# Changes to an antibody Fv against an Archangiaceae tetratricopeptide repeat protein

The target was a tetratricopeptide repeat-containing protein from Archangiaceae.

Target sequence: MRGRQRRTLDDLLREADLRENDGIFLRATALWKWALWLEPKRTELHERLASTYERMDLRIEAREHLRKAASHYTILGDVDRLVRTMERLQVLSPGK

Starting Fv, each chain numbered sequentially: VH: QVQLKQSDAELVKPGASVKISCKASGYDIARQLIHWVKQKPEQGLDWIGYIIAVLDLIKYNEKFKDKVTLTADKSSSTASMHLNSLTSEDSAVYFCKRTGINGDYWGQGTTLTVSS VL: DILMTQSHKFMSTSVGDRVSITCKASQDVSSYLAWYQQKPGRSPKVLIYSASNRATGVPDRFTGSGSGTDFTLTISNVQSEDLTDYFCQQNAGMQLTFGVGTKLELK

Predicted starting complex, target first:
Amino acid sequence: MRGRQRRTLDDLLREADLRENDGIFLRATALWKWALWLEPKRTELHERLASTYERMDLRIEAREHLRKAASHYTILGDVDRLVRTMERLQVLSPGK
Amino acid sequence: QVQLKQSDAELVKPGASVKISCKASGYDIARQLIHWVKQKPEQGLDWIGYIIAVLDLIKYNEKFKDKVTLTADKSSSTASMHLNSLTSEDSAVYFCKRTGINGDYWGQGTTLTVSS
Amino acid sequence: DILMTQSHKFMSTSVGDRVSITCKASQDVSSYLAWYQQKPGRSPKVLIYSASNRATGVPDRFTGSGSGTDFTLTISNVQSEDLTDYFCQQNAGMQLTFGVGTKLELK
């Protein structure tokens, strides 16, 4: 009787969106991470995690996930997404 | 129609330099990830590096960083690899390839022969 | 650097046979592994990406399997045009490394 075994990726993504919209950010990050554990190649989830961490004013964690996204987009050769990701990284650079 | 056309085969003397070019048609080469690969007979393939010109992003395999310089020119839609101080160990077929979300495209190869 | 090892440089087979070509990574590359076919004088052609996904236009007789460090390219019902070179490539990092290749020959 493991109710969690029957959750789909779509269920996790939908709940994560709800928690983030409700401002329950810690729960949203946990759900995004669970979704990444199920499908590690879903690079956009790193961007979602980065956005949630940014809303929490956790810039180090946000940048770490954006670097992971940039690495994946480089591997994929998705230069358009890579350019956007690099721009976001620059915005989150340390103030000094 | 994505095509990569490489420059012709080269026969050069030791100590010289050479530039191998890779011209794209159908897209802006500056917004593509272009890898360069060396192939020697019976030794397989060695990755040289890549360039993403729009980001000024170039990465070299450490074993080639003192041998190779990668450039790209948007106006001619051409990526180039410059090899310096050539020795017989540089004799090989060199490929450019584009990696992208819609597939993997290779140039036809450029044979470099370094002969005394 | 991640070393990619193909244990057999040459393999003999017959048309219609099933053959398996192996590739071993020196460290965990997850499923970031591609297989290429290369005919003499030609550029490499991707057969398999992400360890098990056939590239567009690749016949069903080509299958890839494995994850982590051990990978296999299987050719069922070998055809005469399949008697050429095959090599693996890892792309787990931003640096690419390749196996030295396995030449498939007529027995």

All structures and effects on binding were computed, not measured.

## Step 1: heavy-chain L55F, light-chain G93N

Heavy-chain L55 rested on target L82 and V83; light-chain G93 had no lasting contact. Under this variant, predicted binding was strongly disfavoured, and the starting design remained the baseline. No reliable complex emerged, leaving the cause unclear.

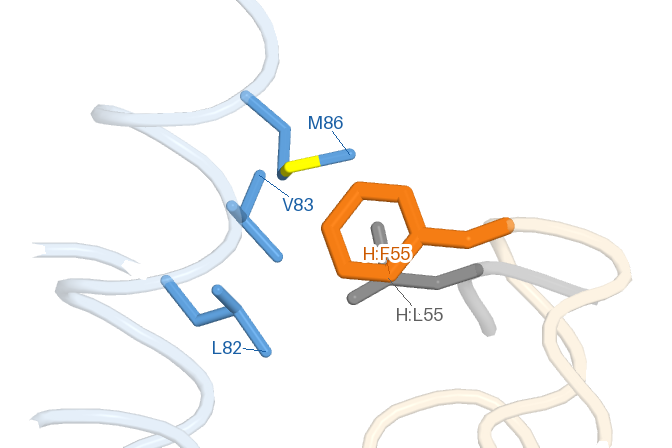
Heavy-chain L55F, with the old side chain gray, the new one orange, and target L82, V83 and M86 blue. Only one of the repeated predictions is pictured each time, with dashes for its possible hydrogen bonds; a bond that most other predictions lack is treated as absent in the text.

## Step 2: heavy-chain T99I, light-chain Y32G

Heavy-chain T99 grazed target I75, L76 and G77, and light-chain Y32 grazed target K41 and H72. The computed consequence was weaker binding, so the baseline stood. The variant's placement was too uncertain to interpret.

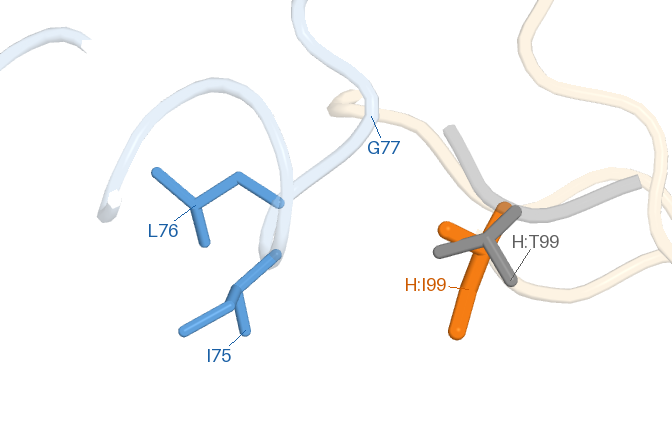
Heavy-chain T99I beside target I75, L76 and G77.

## Step 3: heavy-chain Y50F and L55K

Heavy-chain Y50 lay against target T74, and L55 against target L82 and V83. With both changes introduced, predicted affinity fell, and neither was kept. No dependable structure resulted, although a charged lysine would plausibly suit that nonpolar patch poorly.

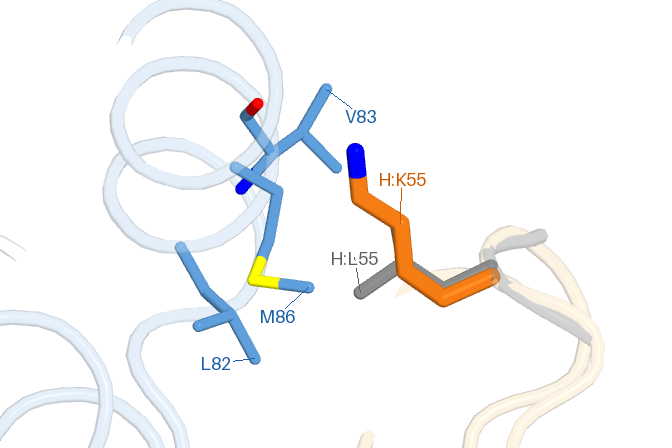
Heavy-chain L55K, overlaid on the earlier pose, with target L82, V83 and M86.

## Step 4: heavy-chain I52S and T99V

Heavy-chain I52 sat against target V79, while T99 skimmed target I75 to G77. The variant was dropped, with far worse predicted binding. Its contacts were unresolved, but the small, polar serine may have sacrificed hydrophobic packing.

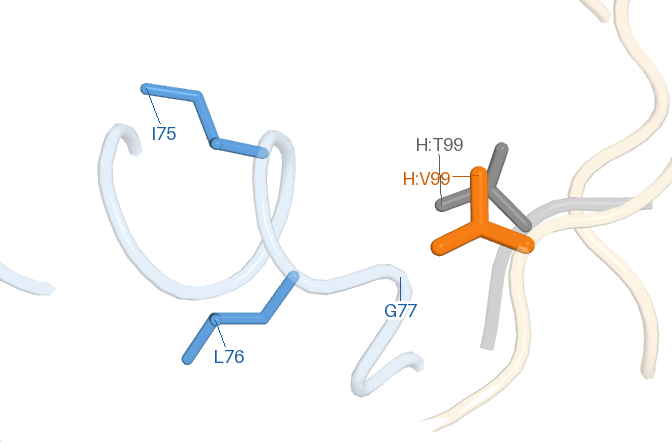
Heavy-chain T99V, overlaid on the earlier pose, with target I75, L76 and G77.

## Step 5: heavy-chain T99D, light-chain Q95I

Heavy-chain T99 lightly met target I75 to G77; light-chain Q95 had no consistent partner. Under these changes, the modelled interaction was disfavoured, and the baseline stayed. There was no trustworthy pose to explain why.

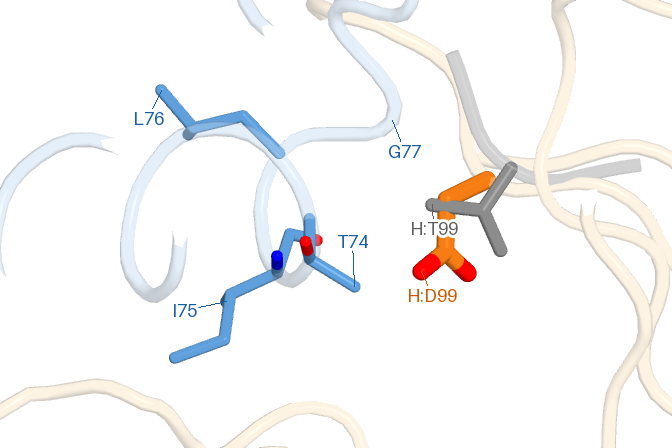
Heavy-chain T99D, overlaid on the earlier pose, with target T74 to G77.

## Step 6: heavy-chain Y50Q, light-chain Y32E

Heavy-chain Y50 pressed on target T74, and light-chain Y32 brushed target K41 and H72. The predicted result was poorer binding, and both changes were discarded. Light-chain E32 packed against target K41 and formed a salt bridge with it, while heavy-chain Q50 only grazed target T74. The charge pair apparently could not compensate for removing the aromatic rings.

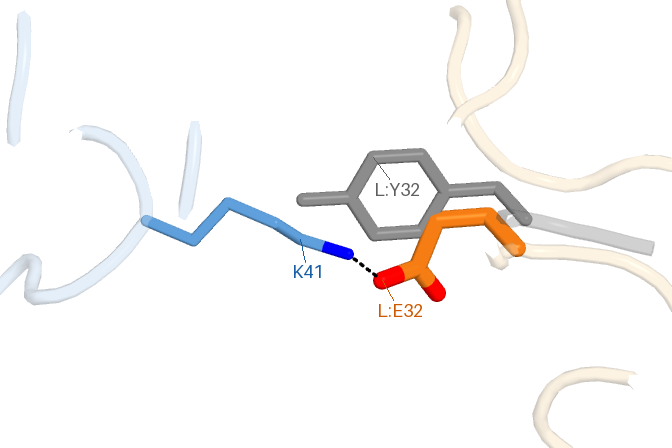
Light-chain Y32E near target K41, with the old binder overlaid on the new pose.

## Step 7: heavy-chain I101P, light-chain S50E

Heavy-chain I101, in CDR-H3, leaned on target D78; light-chain S50, in CDR-L2, just reached target K41. With the pair introduced, predicted affinity rose, and the variant became the baseline. Heavy-chain P101 kept the contact with target D78, and light-chain E50 formed a salt bridge with target K41. Either charge pairing or a stiffer CDR-H3 could have helped.

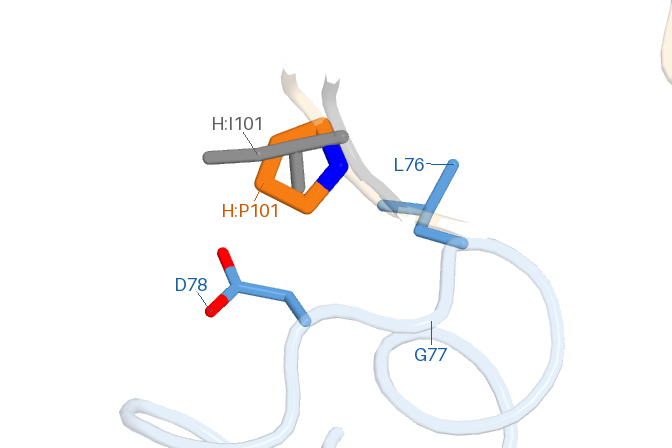
Heavy-chain I101P beside target L76, G77 and D78.

## Step 8: heavy-chain R31T and L55M

Heavy-chain R31, in CDR-H1, formed a salt bridge with target D80, and L55 covered target L82 and V83. This variant was rejected, its computed binding being much worse. It could not be placed reliably. Threonine cannot supply arginine's positive charge, a likely cost, though the methionine may have contributed.

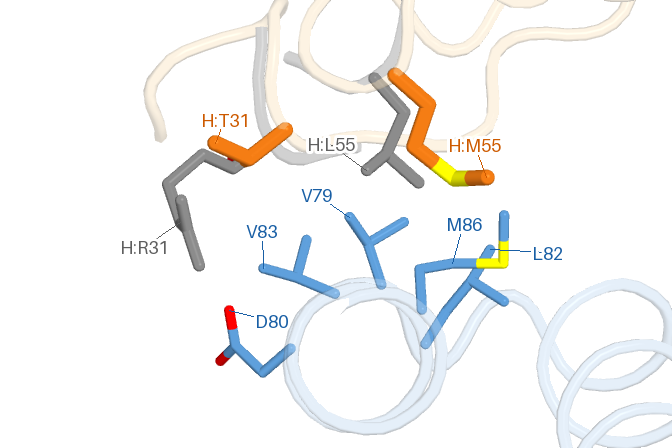
Heavy-chain L55M and R31T, overlaid on the earlier pose, with target V79, D80, L82, V83 and M86.

## Step 9: heavy-chain T99Q and G100V

Both CDR-H3 residues skimmed target L76 and G77, and heavy-chain T99 also reached target I75. Under this variant, predicted interaction was favoured, and both changes were carried forward. The new side chains still made only light contact. Heavy-chain P101 gained packing on target L76, while heavy-chain L33 and Y50 lost theirs on target T74. The benefit may have come indirectly, from a resettled loop.

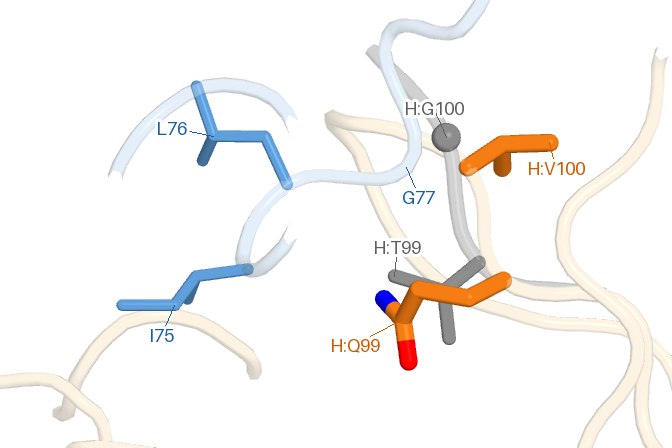
Heavy-chain T99Q and G100V beside target I75, L76 and G77.

## Step 10: heavy-chain L55Y, light-chain Y32L

Heavy-chain L55 now contacted target L82, V83 and M86, and light-chain Y32 rested on target I75. The consequence was weaker modelled binding, so the baseline stood. The pose shifted, placing heavy-chain Y55 on target V79 and V83, and light-chain L32 on target S71 and H72. The heavy chain regained target T74 and hydrogen-bonded to the I75 backbone, but lost packing along L76 to D78. The bulkier tyrosine may have displaced the binder.

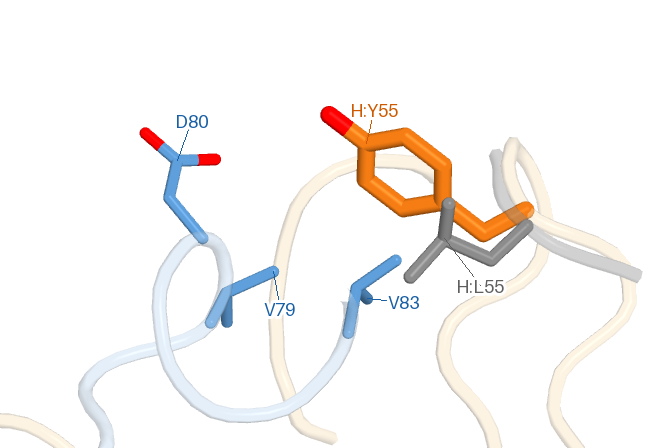
Heavy-chain L55Y near target V79, D80 and V83, with the old binder overlaid on the new pose.

## Step 11: heavy-chain L57M, light-chain S31G

Heavy-chain L57, in CDR-H2, had no stable contact; light-chain S31, in CDR-L1, hydrogen-bonded to target K41. With these changes introduced, computed affinity rose, giving a new baseline. Heavy-chain M57 reached target L82, and light-chain G31 held target K41 through a backbone hydrogen bond. Heavy-chain Y50 returned to target T74, and light-chain N91 settled against target I75. Methionine's longer reach plausibly extended the hydrophobic interface, although its effect was not isolated.

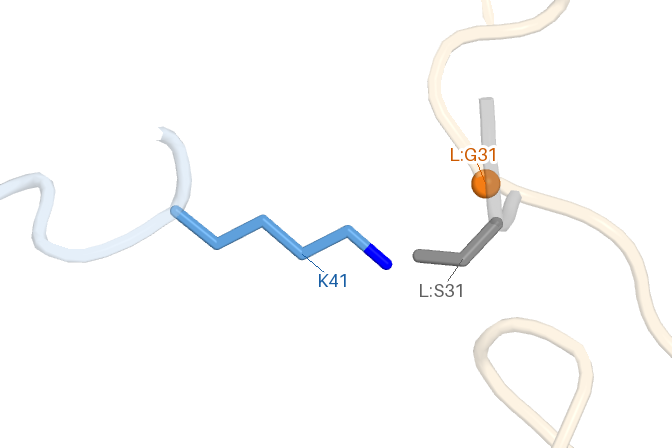
Light-chain S31G beside target K41.

## Step 12: heavy-chain L33M, light-chain G31D

Heavy-chain L33 lay on target G77, and light-chain G31 made its backbone hydrogen bond to target K41. The variant brought no clear predicted gain or loss and was not kept. Light-chain D31 formed a salt bridge with target K41, and heavy-chain Q99 bonded to the target I75 backbone. However, heavy-chain M33 made only glancing contacts, and heavy-chain Y50 and light-chain N91 lost their packing, perhaps cancelling the gains.

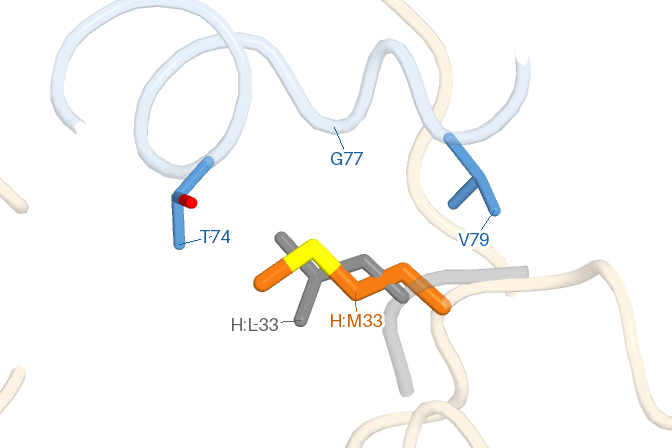
Heavy-chain L33M beside target T74, G77 and V79.

## Step 13: heavy-chain D104S, light-chain S30D

Heavy-chain D104 had no regular target partner, and light-chain S30 brushed target K41. Under this pair, predicted interaction was essentially unaffected, and the baseline remained. Light-chain D30 gained a backbone hydrogen bond to target K41, while heavy-chain S104 stayed unengaged. Both positions seemed peripheral.

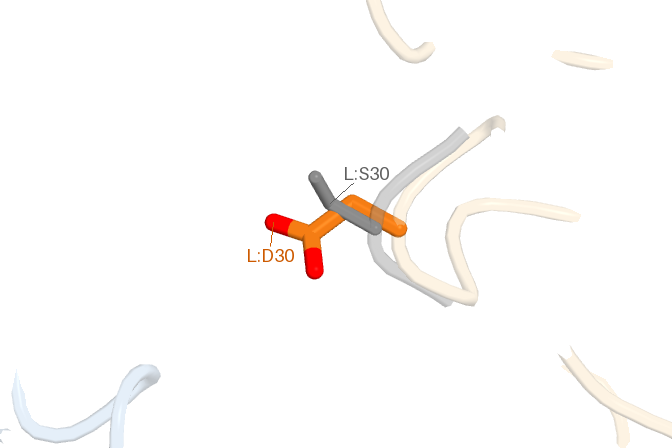
Light-chain S30D, with no target residue near enough to be drawn.

## Step 14: heavy-chain V54A and M57L

Heavy-chain V54 grazed target V79 and V83, while heavy-chain M57 rested on target L82. The computed effect was worse binding, and the changes were discarded. Neither replacement held a contact; heavy-chain Y50 also lost target T74, and heavy-chain L55 lost target M86. The shorter side chains probably loosened CDR-H2's fit against the helix.

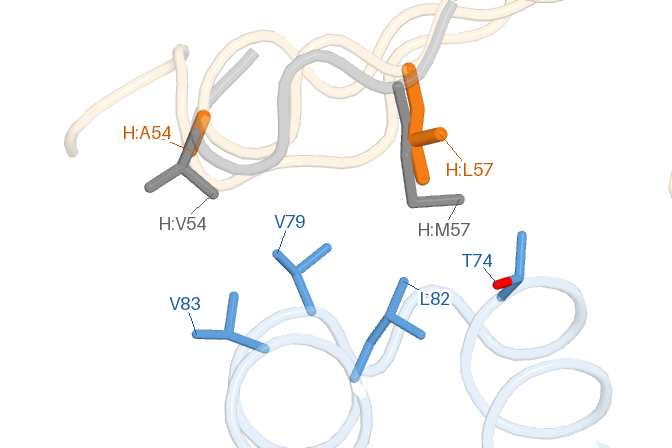
Heavy-chain M57L and V54A with target T74, V79, L82 and V83.

## Step 15: heavy-chain L33M, light-chain M94T

Heavy-chain L33 contacted target G77, and light-chain M94, in CDR-L3, contacted target T74. With both replaced, predicted affinity held about steady, and the baseline was retained. Light-chain T94 disengaged, but heavy-chain M33 met target T74, and heavy-chain Q99 hydrogen-bonded to the target backbone at I75 and L76. These contacts may have offset the loss.

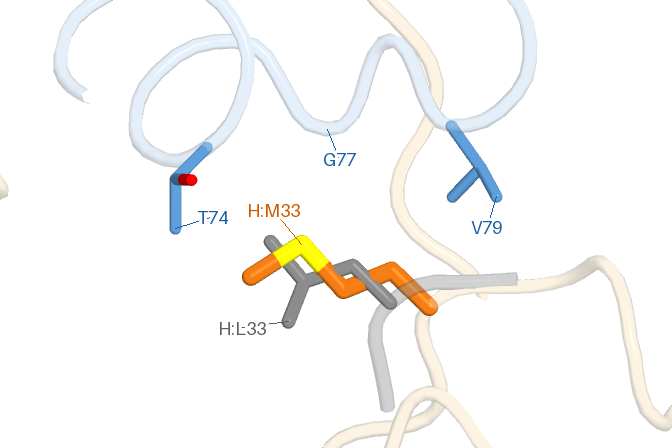
Heavy-chain L33M with target T74, G77 and V79.

## Step 16: heavy-chain V54I, light-chain E50Q

Heavy-chain V54 skimmed target V79 and V83; light-chain E50 by now only brushed target K41 and L76. The variant was about even in modelled binding and was set aside. Both replacements kept those faint contacts, suggesting that the glutamate's charge mattered little in this baseline.

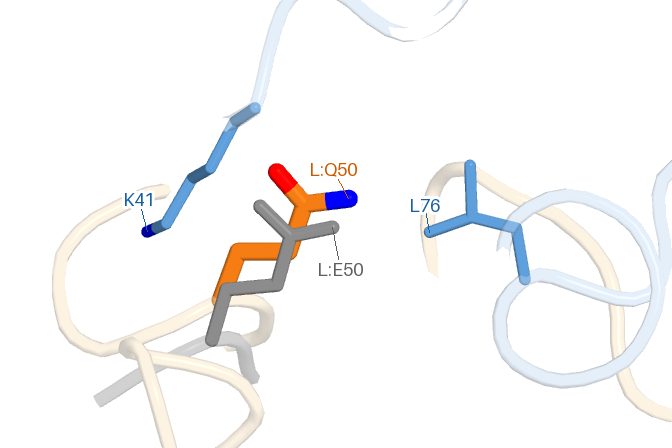
Light-chain E50Q beside target K41 and L76.

## Step 17: heavy-chain Y50L and L55F

Heavy-chain Y50 rested on target T74, and L55 on target L82, V83 and M86. Under this variant, predicted interaction was strongly disfavoured, and the baseline stood. Heavy-chain F55 retained leucine's partners, but heavy-chain L50 lost target T74 and heavy-chain M57 lost target L82. Removing the tyrosine, crowding from the phenylalanine, or both could have been responsible.

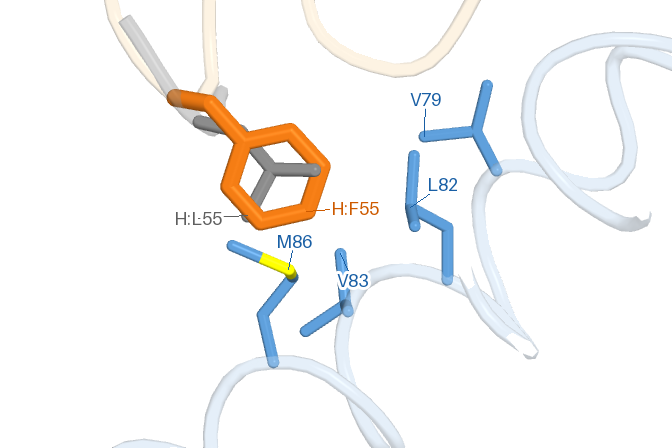
Heavy-chain L55F with target V79, L82, V83 and M86.

## The combined changes

The best design came from step 11 and carried heavy-chain L57M, T99Q, G100V and I101P with light-chain S31G and S50E. It was predicted to bind far better than the start, with moderate confidence in its modelled interface.

Final sequence: VH: QVQLKQSDAELVKPGASVKISCKASGYDIARQLIHWVKQKPEQGLDWIGYIIAVLDMIKYNEKFKDKVTLTADKSSSTASMHLNSLTSEDSAVYFCKRQVPNGDYWGQGTTLTVSS VL: DILMTQSHKFMSTSVGDRVSITCKASQDVSGYLAWYQQKPGRSPKVLIYEASNRATGVPDRFTGSGSGTDFTLTISNVQSEDLTDYFCQQNAGMQLTFGVGTKLELK

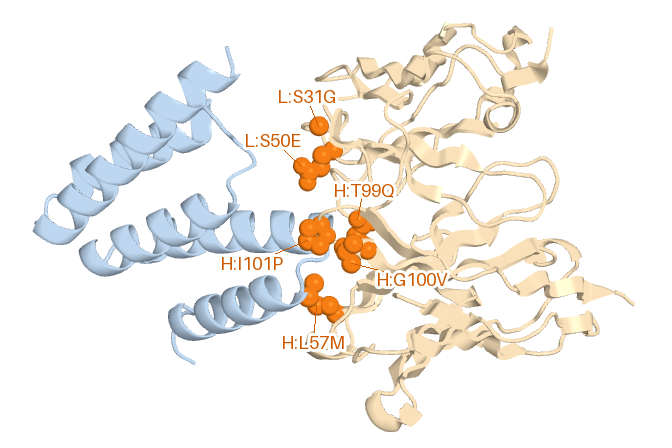
The final complex, with the target pale blue, the binder pale orange and side chains that differ from the start as orange spheres.

The predictions favoured nonpolar CDR-H2 side chains against the target helix bearing V79, L82, V83 and M86: isoleucine at heavy-chain 52, leucine at 55 and the longer methionine at 57. Nearby, they favoured a positive heavy-chain R31 opposite target D80 and an aromatic heavy-chain Y50 on target T74. Heavy-chain L33, Q99 and P101 fitted the target's L76 to D78 turn, while light-chain Y32 and N91 covered target I75. At target K41, a backbone hydrogen bond from light-chain G31 appeared sufficient, and added negative charges brought no consistent benefit.

The predictions argued against replacing heavy-chain R31, Y50, I52 or L55, or light-chain Y32, against shortening heavy-chain 54 and 57 together, and against isoleucine, valine or aspartate at heavy-chain 99. Because every step paired two changes, each of these single-position preferences remained an inference.